Sequence changes in a nanobody designed against rice autophagy-related protein 8D

The target was autophagy-related protein 8D from Oryza sativa subsp. japonica.

Target sequence: MKPRPFKEEFTLEERAKESAAMIASYPDRIPVIVEKFSRSNLPEMEKRKYLVPCNMPVGQFIFILRSRLHLSPGTALFVFVNNTLPQTAQLMGSVYESYKDEGDGFLYLCYSSEKTFG

Starting nanobody, numbered sequentially rather than by an antibody scheme: QVQLVETGGGLVQPGGSLRLSCTASGFPFIFHSMNWVRQAPGKGLEWLSRISVIRNERKYADSVKGRFTISRDNAKNTLYLQMNSLQPDDTAVYFCARSGKGTGVGPSALDSWGQGTQVTVSS

Modelled complex:
């Protein structure tokens, strides 16, 4: 059974309340939802909700995701925000400020085995 | 409807202090970076300060560093600007503004504005 998208499973009010509580409790971290691109053959993520240090480089977060997905070294992993590949040296806090959902306060990332959707 | 309402402006002598407030409604205030901008008579818009969602990180234009302090109270949906050591060239209309997408500063990066409050510094 494929998990429902986070936005379909929870109401806007529920999501906004949760992210606001996370920000209030952990001001140096950002609330992130990571979901698989539906047509990708990669494994489903066991845990899709993360509280990520704002000063973590994107590349370091991608490394963490590879580990959680148990990917072999040769398996491609691309992480998208708003259909764009963020630079690996960019800080996650900067990505959050640019791309967070302004209604619910979460940053939504999508992962895929392919560099383009299509 | 997004609304931003500034209060606290007025007439002050050189060297004096004022605290501006901006009450926000119609959007989830806690998820937005907020800014102060001013416009002196006959001049363009000058961005002054921003306070971010993450860490309440504060940024300031060089012209106001050390004299102005931005802060926010998310429980009250209110943005503040504490202005100290005011000089006649601080005379301007002061605007509260919400950041749009991105990390840019400056007036073009702001997507919602208040009506402004007048600050006049004069002996």
């Amino acid at each position: 059974m494929k998990p429902r998208p986070f936005k379909e499973e929870f109401t806007l009010e529920e999501r906004a309340k949760e992210s606001a509580a996370m920000i209030a409790s952990y001001p140096d971290r950002i609330p992130v939802i990571v979901e698989k691109f539906s047509r990708s053959n990669l494994p489903e993520m066991e845990k899709r909700k993360y509280l990520v240090p704002c000063n973590m480089p994107v590349g370091q977060f991608i490394f963490i995701l590879r580990s959680r997905l148990h990917l072999s070294p040769g398996t491609a992993l691309f992480v998208f925000v708003n259909n764009t590949l963020p630079q690996t040296a960019q800080l996650m806090g900067s990505v959050y400020e640019s791309y967070k959902d302004e209604g619910d306060g979460f940053l939504y990332l999508c992962y895929s085995s392919e560099k383009t959707f299509g | 409807q997004v609304q931003l309402v500034e209060t606290g402006g007025g007439l002050v002598q050189p060297g004096g202090s004022l605290r501006l407030s901006c009450t926000a409604s119609g959007f989830p205030f806690i998820f937005h970076s907020m800014n102060w901008v001013r416009q002196a008579p006959g001049k363009g818009l000058e961005w002054l300060s921003r306070i971010s969602v993450i860490r309440n990180e504060r940024k300031y234009a060089d012209s106001v560093k050390g004299r102005f302090t931005i802060s926010r109270d998310n429980a009250k949906n209110t943005l503040y600007l504490q202005m100290n050591s005011l000089q006649p060239d601080d005379t301007a209309v002061y605007f509260c503004a919400r950041s749009g997408k991105g990390t840019g500063v400056g007036p073009s990066a702001l997507d919602s504005w208040g009506q402004g409050t007048q600050v006049t510094v004069s002996s």

All structures and all effects of sequence changes were inferred from computational predictions, not measured.

The first mutant was F31Y+S52W+G100H. In the starting design, which served as the baseline, F31 in CDR1 lay against target helix residues A16, S19, A20 and I23 and loop residues G103 to G105. S52 in CDR2 grazed target E97, and G100 in CDR3 had no lasting contact. The combination appeared to hurt predicted binding. Y31 added hydrogen bonds to target A16, S19 and A20 but lost G103, while W52 rested on target E97 and H100 stayed free. Burying a hydroxyl may have cost more than its bonds returned, although no substitution was isolated.

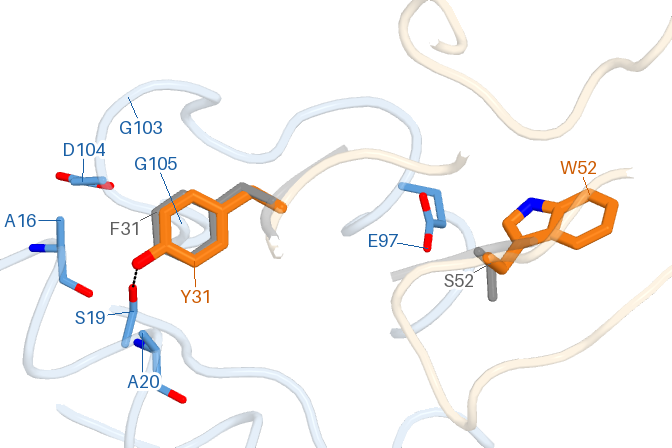
F31Y and S52W near target A16, S19, A20, E97 and G103 to G105, with old side chains gray, new ones orange and target residues blue. The close-ups each come from a single predicted structure, whose polar contacts are dashed; some don't hold up in repeat predictions, and the text doesn't count them.

H32K replaced a CDR1 histidine that leaned on target E102. In this variant, predicted recognition of the target was poorer. K32 formed a salt bridge with E102, but binder F31 lost target S19 and binder T103 lost target E97. The new charge pair may have drawn the neighboring loops out of position.

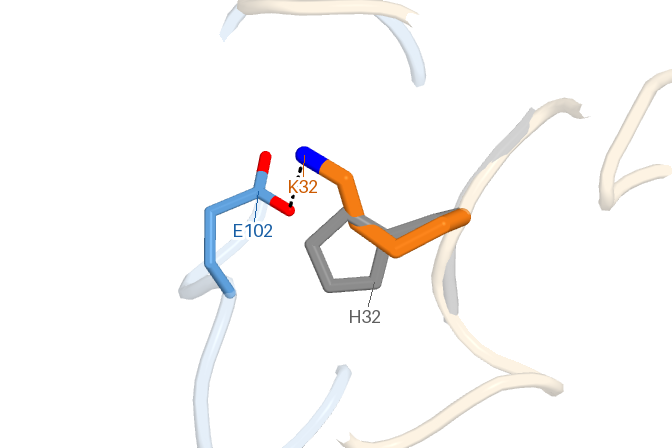
H32K beside target E102.

F31H+H32N changed both the ring lying between the target's helix and loop and its neighbor on target E102. These substitutions greatly reduced predicted affinity. The mutant could not be placed reliably on the target, plausibly because histidine was a smaller, more polar replacement for F31, though H32N may have contributed.

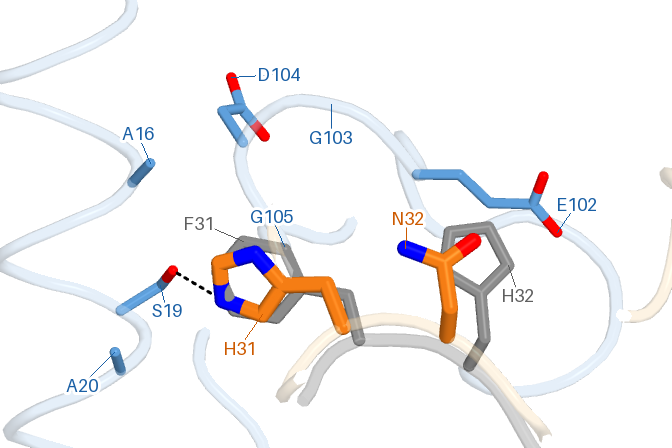
F31H and H32N with target A16, S19, A20 and E102 to G105.

T103P altered a CDR3 threonine that touched target E97. The main finding was that it left the modelled interaction about the same, and it was not retained. P103 only brushed target S98, while binder V53 gained contact with target Y96 and a backbone hydrogen bond to E97, which may have offset the loss.

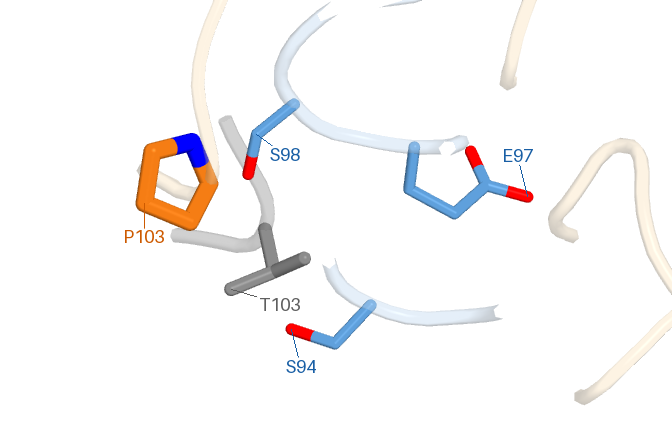
T103P near target S94, E97 and S98.

The binder was next altered by P28H+K101R+T103E. P28 in CDR1 had rested on target G103, K101 in CDR3 had skimmed target S98 and E102, and T103 had touched target E97. The predicted grip tightened slightly, and this mutant became the baseline. H28 hydrogen-bonded to the backbone of target G103. R101 bonded to the backbone of target S98 and K100 and formed a salt bridge with E102. Binder E103 lay against target S94 and E97, and binder I54 gained target G93. Arginine can donate several hydrogen bonds at once, which probably suited the backbone carbonyls and acidic side chain here, but its share of the gain was unresolved.

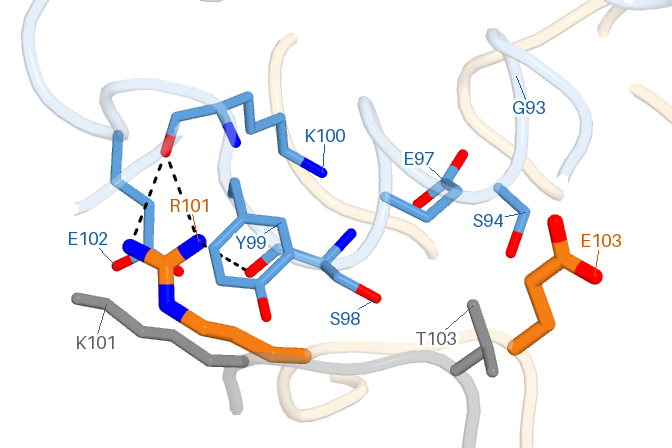
K101R and T103E with target S94, E97, S98, K100 and E102.

H28P restored proline in place of the histidine bonded to target G103. This appeared to help predicted binding, making K101R+T103E the baseline. P28 kept the contact without the hydrogen bond, and binder R50 gained a salt bridge with target E97. Proline's rigidity may have supported the shape of CDR1. The reversion also showed that the two CDR3 substitutions together improved on the start.

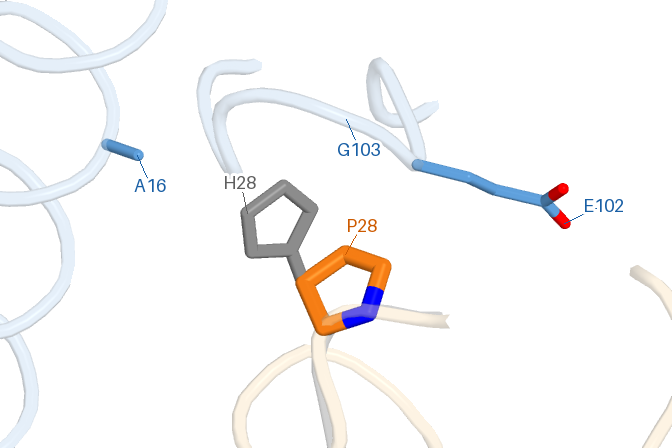
H28P near target A16, E102 and G103.

R101K+E103D kept both charges while changing the arginine bonded to target S98 and K100 and the glutamate now bonded to target S94. In this variant, computed recognition was far poorer. K101 scarcely reached target E102, D103 had no stable partner, and the bridge from binder R50 to target E97 disappeared amid other rearrangements. Charge alone thus seemed insufficient, with reach and hydrogen-bond geometry probably mattering at one or both positions.

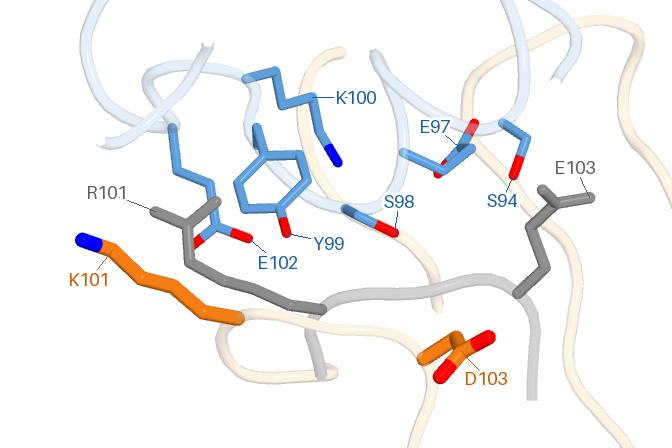
R101K and E103D with target S94, E97, S98, K100 and E102.

F31Y+V53R+I54Y enlarged F31, on the target's helix and loop, and two CDR2 residues. V53 had touched target I23, and I54 had nestled among target I30, C54, G93, Y96 and E97. The substitutions sharply reduced expected affinity. No dependable binding arrangement emerged, perhaps because larger, more polar side chains fitted these largely nonpolar sites poorly.

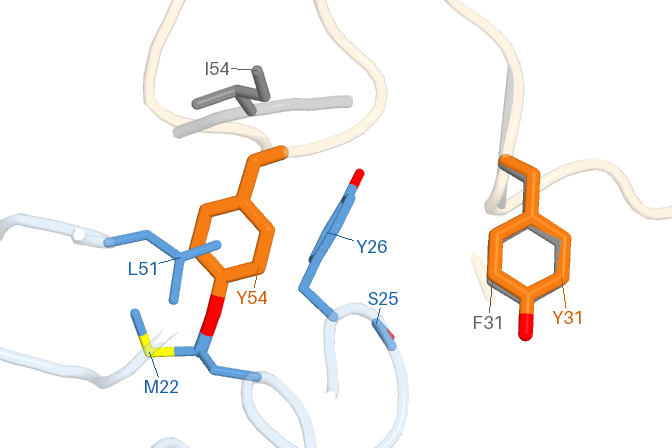
I54Y and F31Y with target M22, S25, Y26 and L51, the baseline binder superimposed on the mutant pose.

R55I replaced a CDR2 arginine that lay against target D28 and shared a backbone hydrogen bond with target P27. Its effect was to weaken the predicted interaction. I55 only grazed P27, binder V53 and I54 lost target I23 and G93 respectively, and binder F31 lost its backbone bond to target K100. A branched, nonpolar side chain probably suited this acidic loop less well and shifted CDR2.

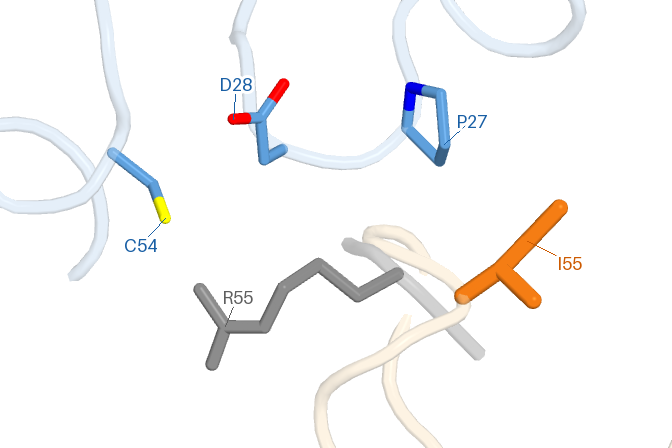
R55I beside target P27, D28 and C54.

F31K+G102N altered the ring spanning the target's helix and loop, along with a CDR3 glycine that bonded backbone to backbone with target E97. The modelled grip loosened greatly, and the binder's placement became uncertain. A charge in the phenylalanine site, a side chain at the glycine, or both could have been responsible.

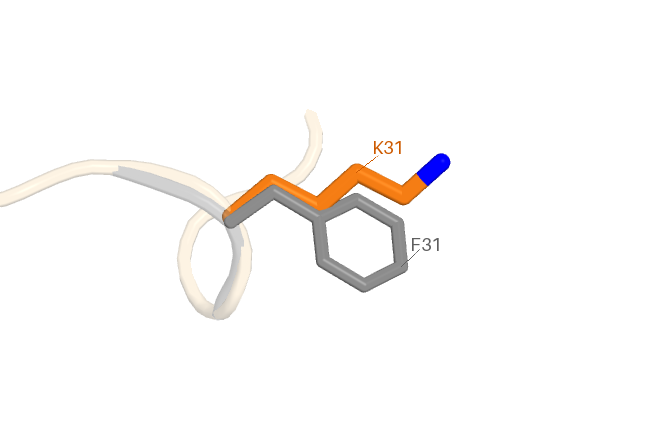
F31K, with the baseline binder superimposed on the mutant pose.

P28T+S33N+G102T changed the proline on target G103, a CDR1 serine at the edge of target E97, and the glycine bonded to E97. The set appeared to hurt predicted binding. N33 hydrogen-bonded to E97, but T28 made only glancing contacts and T102 no lasting ones. Binder E103 also lost target S94, and binder R50 lost its salt bridge. Threonine may have disfavored a CDR3 backbone shape open to glycine, although G102T was not tested alone.

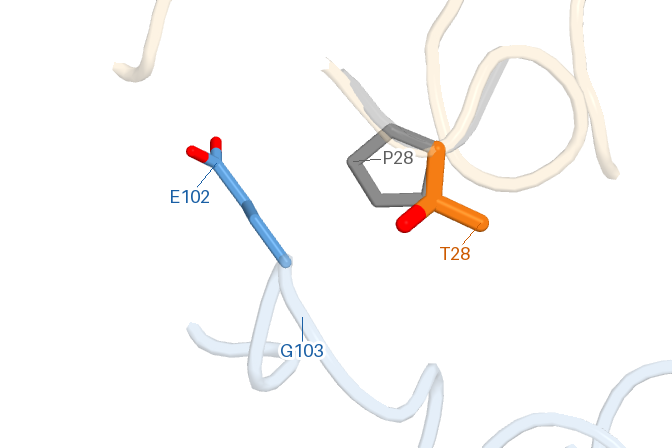
P28T near target E102 and G103.

H32F+G100S replaced the histidine on target E102 and a CDR3 glycine with no stable contact. In this variant, predicted recognition was slightly better, and it became the baseline. F32 still lay against E102 and S100 stayed clear of the target, so the contacts did not explain the gain.

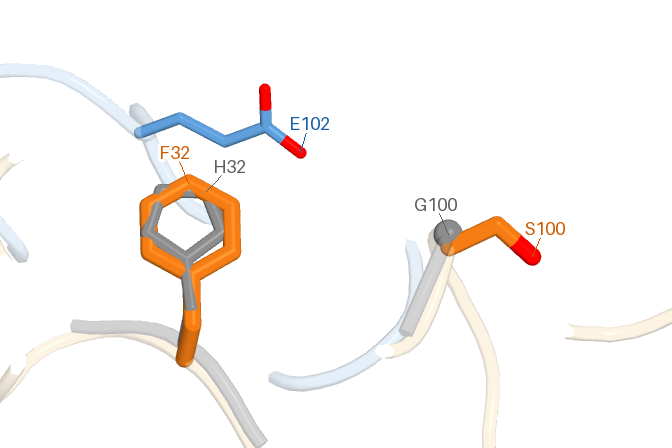
H32F and G100S with target E102.

P28R+F31N+R101S removed a proline that now only brushed target E102 and G103, the ring on the target's helix and loop, and the arginine bonded to target S98, K100 and E102. The substitutions greatly reduced computed affinity, leaving no trustworthy pose. Losing a nonpolar anchor and a polar network together was the likely cause.

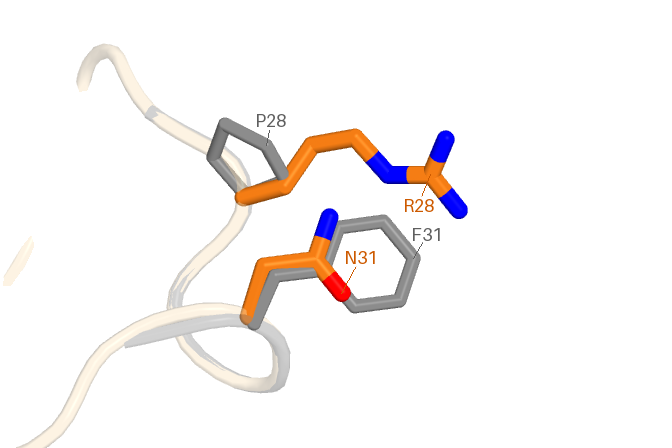
F31N and P28R, with the baseline binder overlaid on the mutant pose.

I54S+G102T changed the isoleucine seated around target I30, C54 and Y96 and the glycine bonded to target E97. The result was a far weaker predicted interaction, with no well-defined placement. Serine probably could not fill the isoleucine's site, and threonine may have disturbed CDR3.

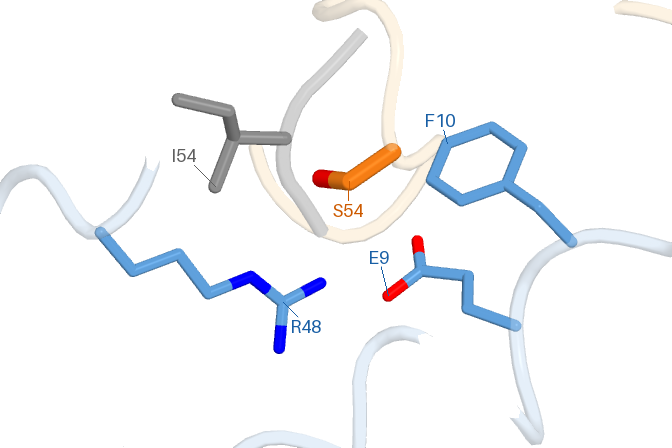
I54S with target E9, F10 and R48, the baseline binder overlaid on the mutant pose.

The best design overall was H32F+G100S+K101R+T103E. It was predicted to bind far better than the start, with moderate confidence in the modelled interface.

Final sequence: QVQLVETGGGLVQPGGSLRLSCTASGFPFIFFSMNWVRQAPGKGLEWLSRISVIRNERKYADSVKGRFTISRDNAKNTLYLQMNSLQPDDTAVYFCARSSRGEGVGPSALDSWGQGTQVTVSS

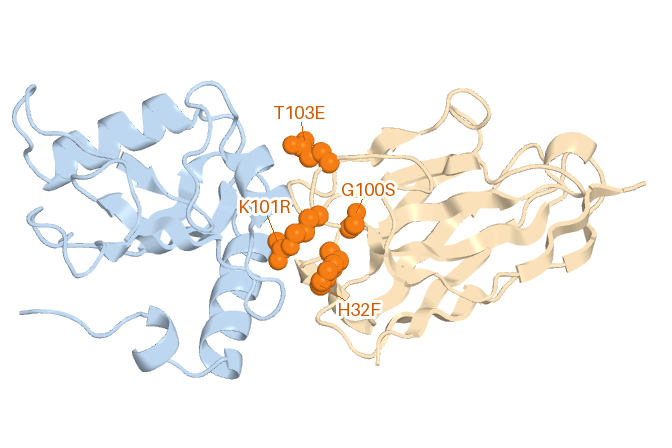
The final complex, with the target pale blue, the binder pale orange and side chains that differ from the start as orange spheres.

The predictions favored a binder with two nonpolar anchors: F31 between the target's A16 to I23 helix and G103 to G105 loop, and I54 against target I30, C54 and Y96. Binder I30 and V53 added contacts on the same helix. Around these, the predictions favored long charged side chains, with R55 at target D28, R101 at target E102 and the adjacent backbone, and E103 at target S94. They also favored proline over histidine at binder position 28, a ring over lysine at 32 and, less certainly, glycine at 102 for its backbone bond to target E97.

The changes to avoid were polar replacements at binder positions 31 and 54, shorter side chains at 101 and 103, and isoleucine at 55, though only the last of these was tested alone. An added hydrogen bond or salt bridge did not reliably improve predicted binding when existing contacts were lost with it.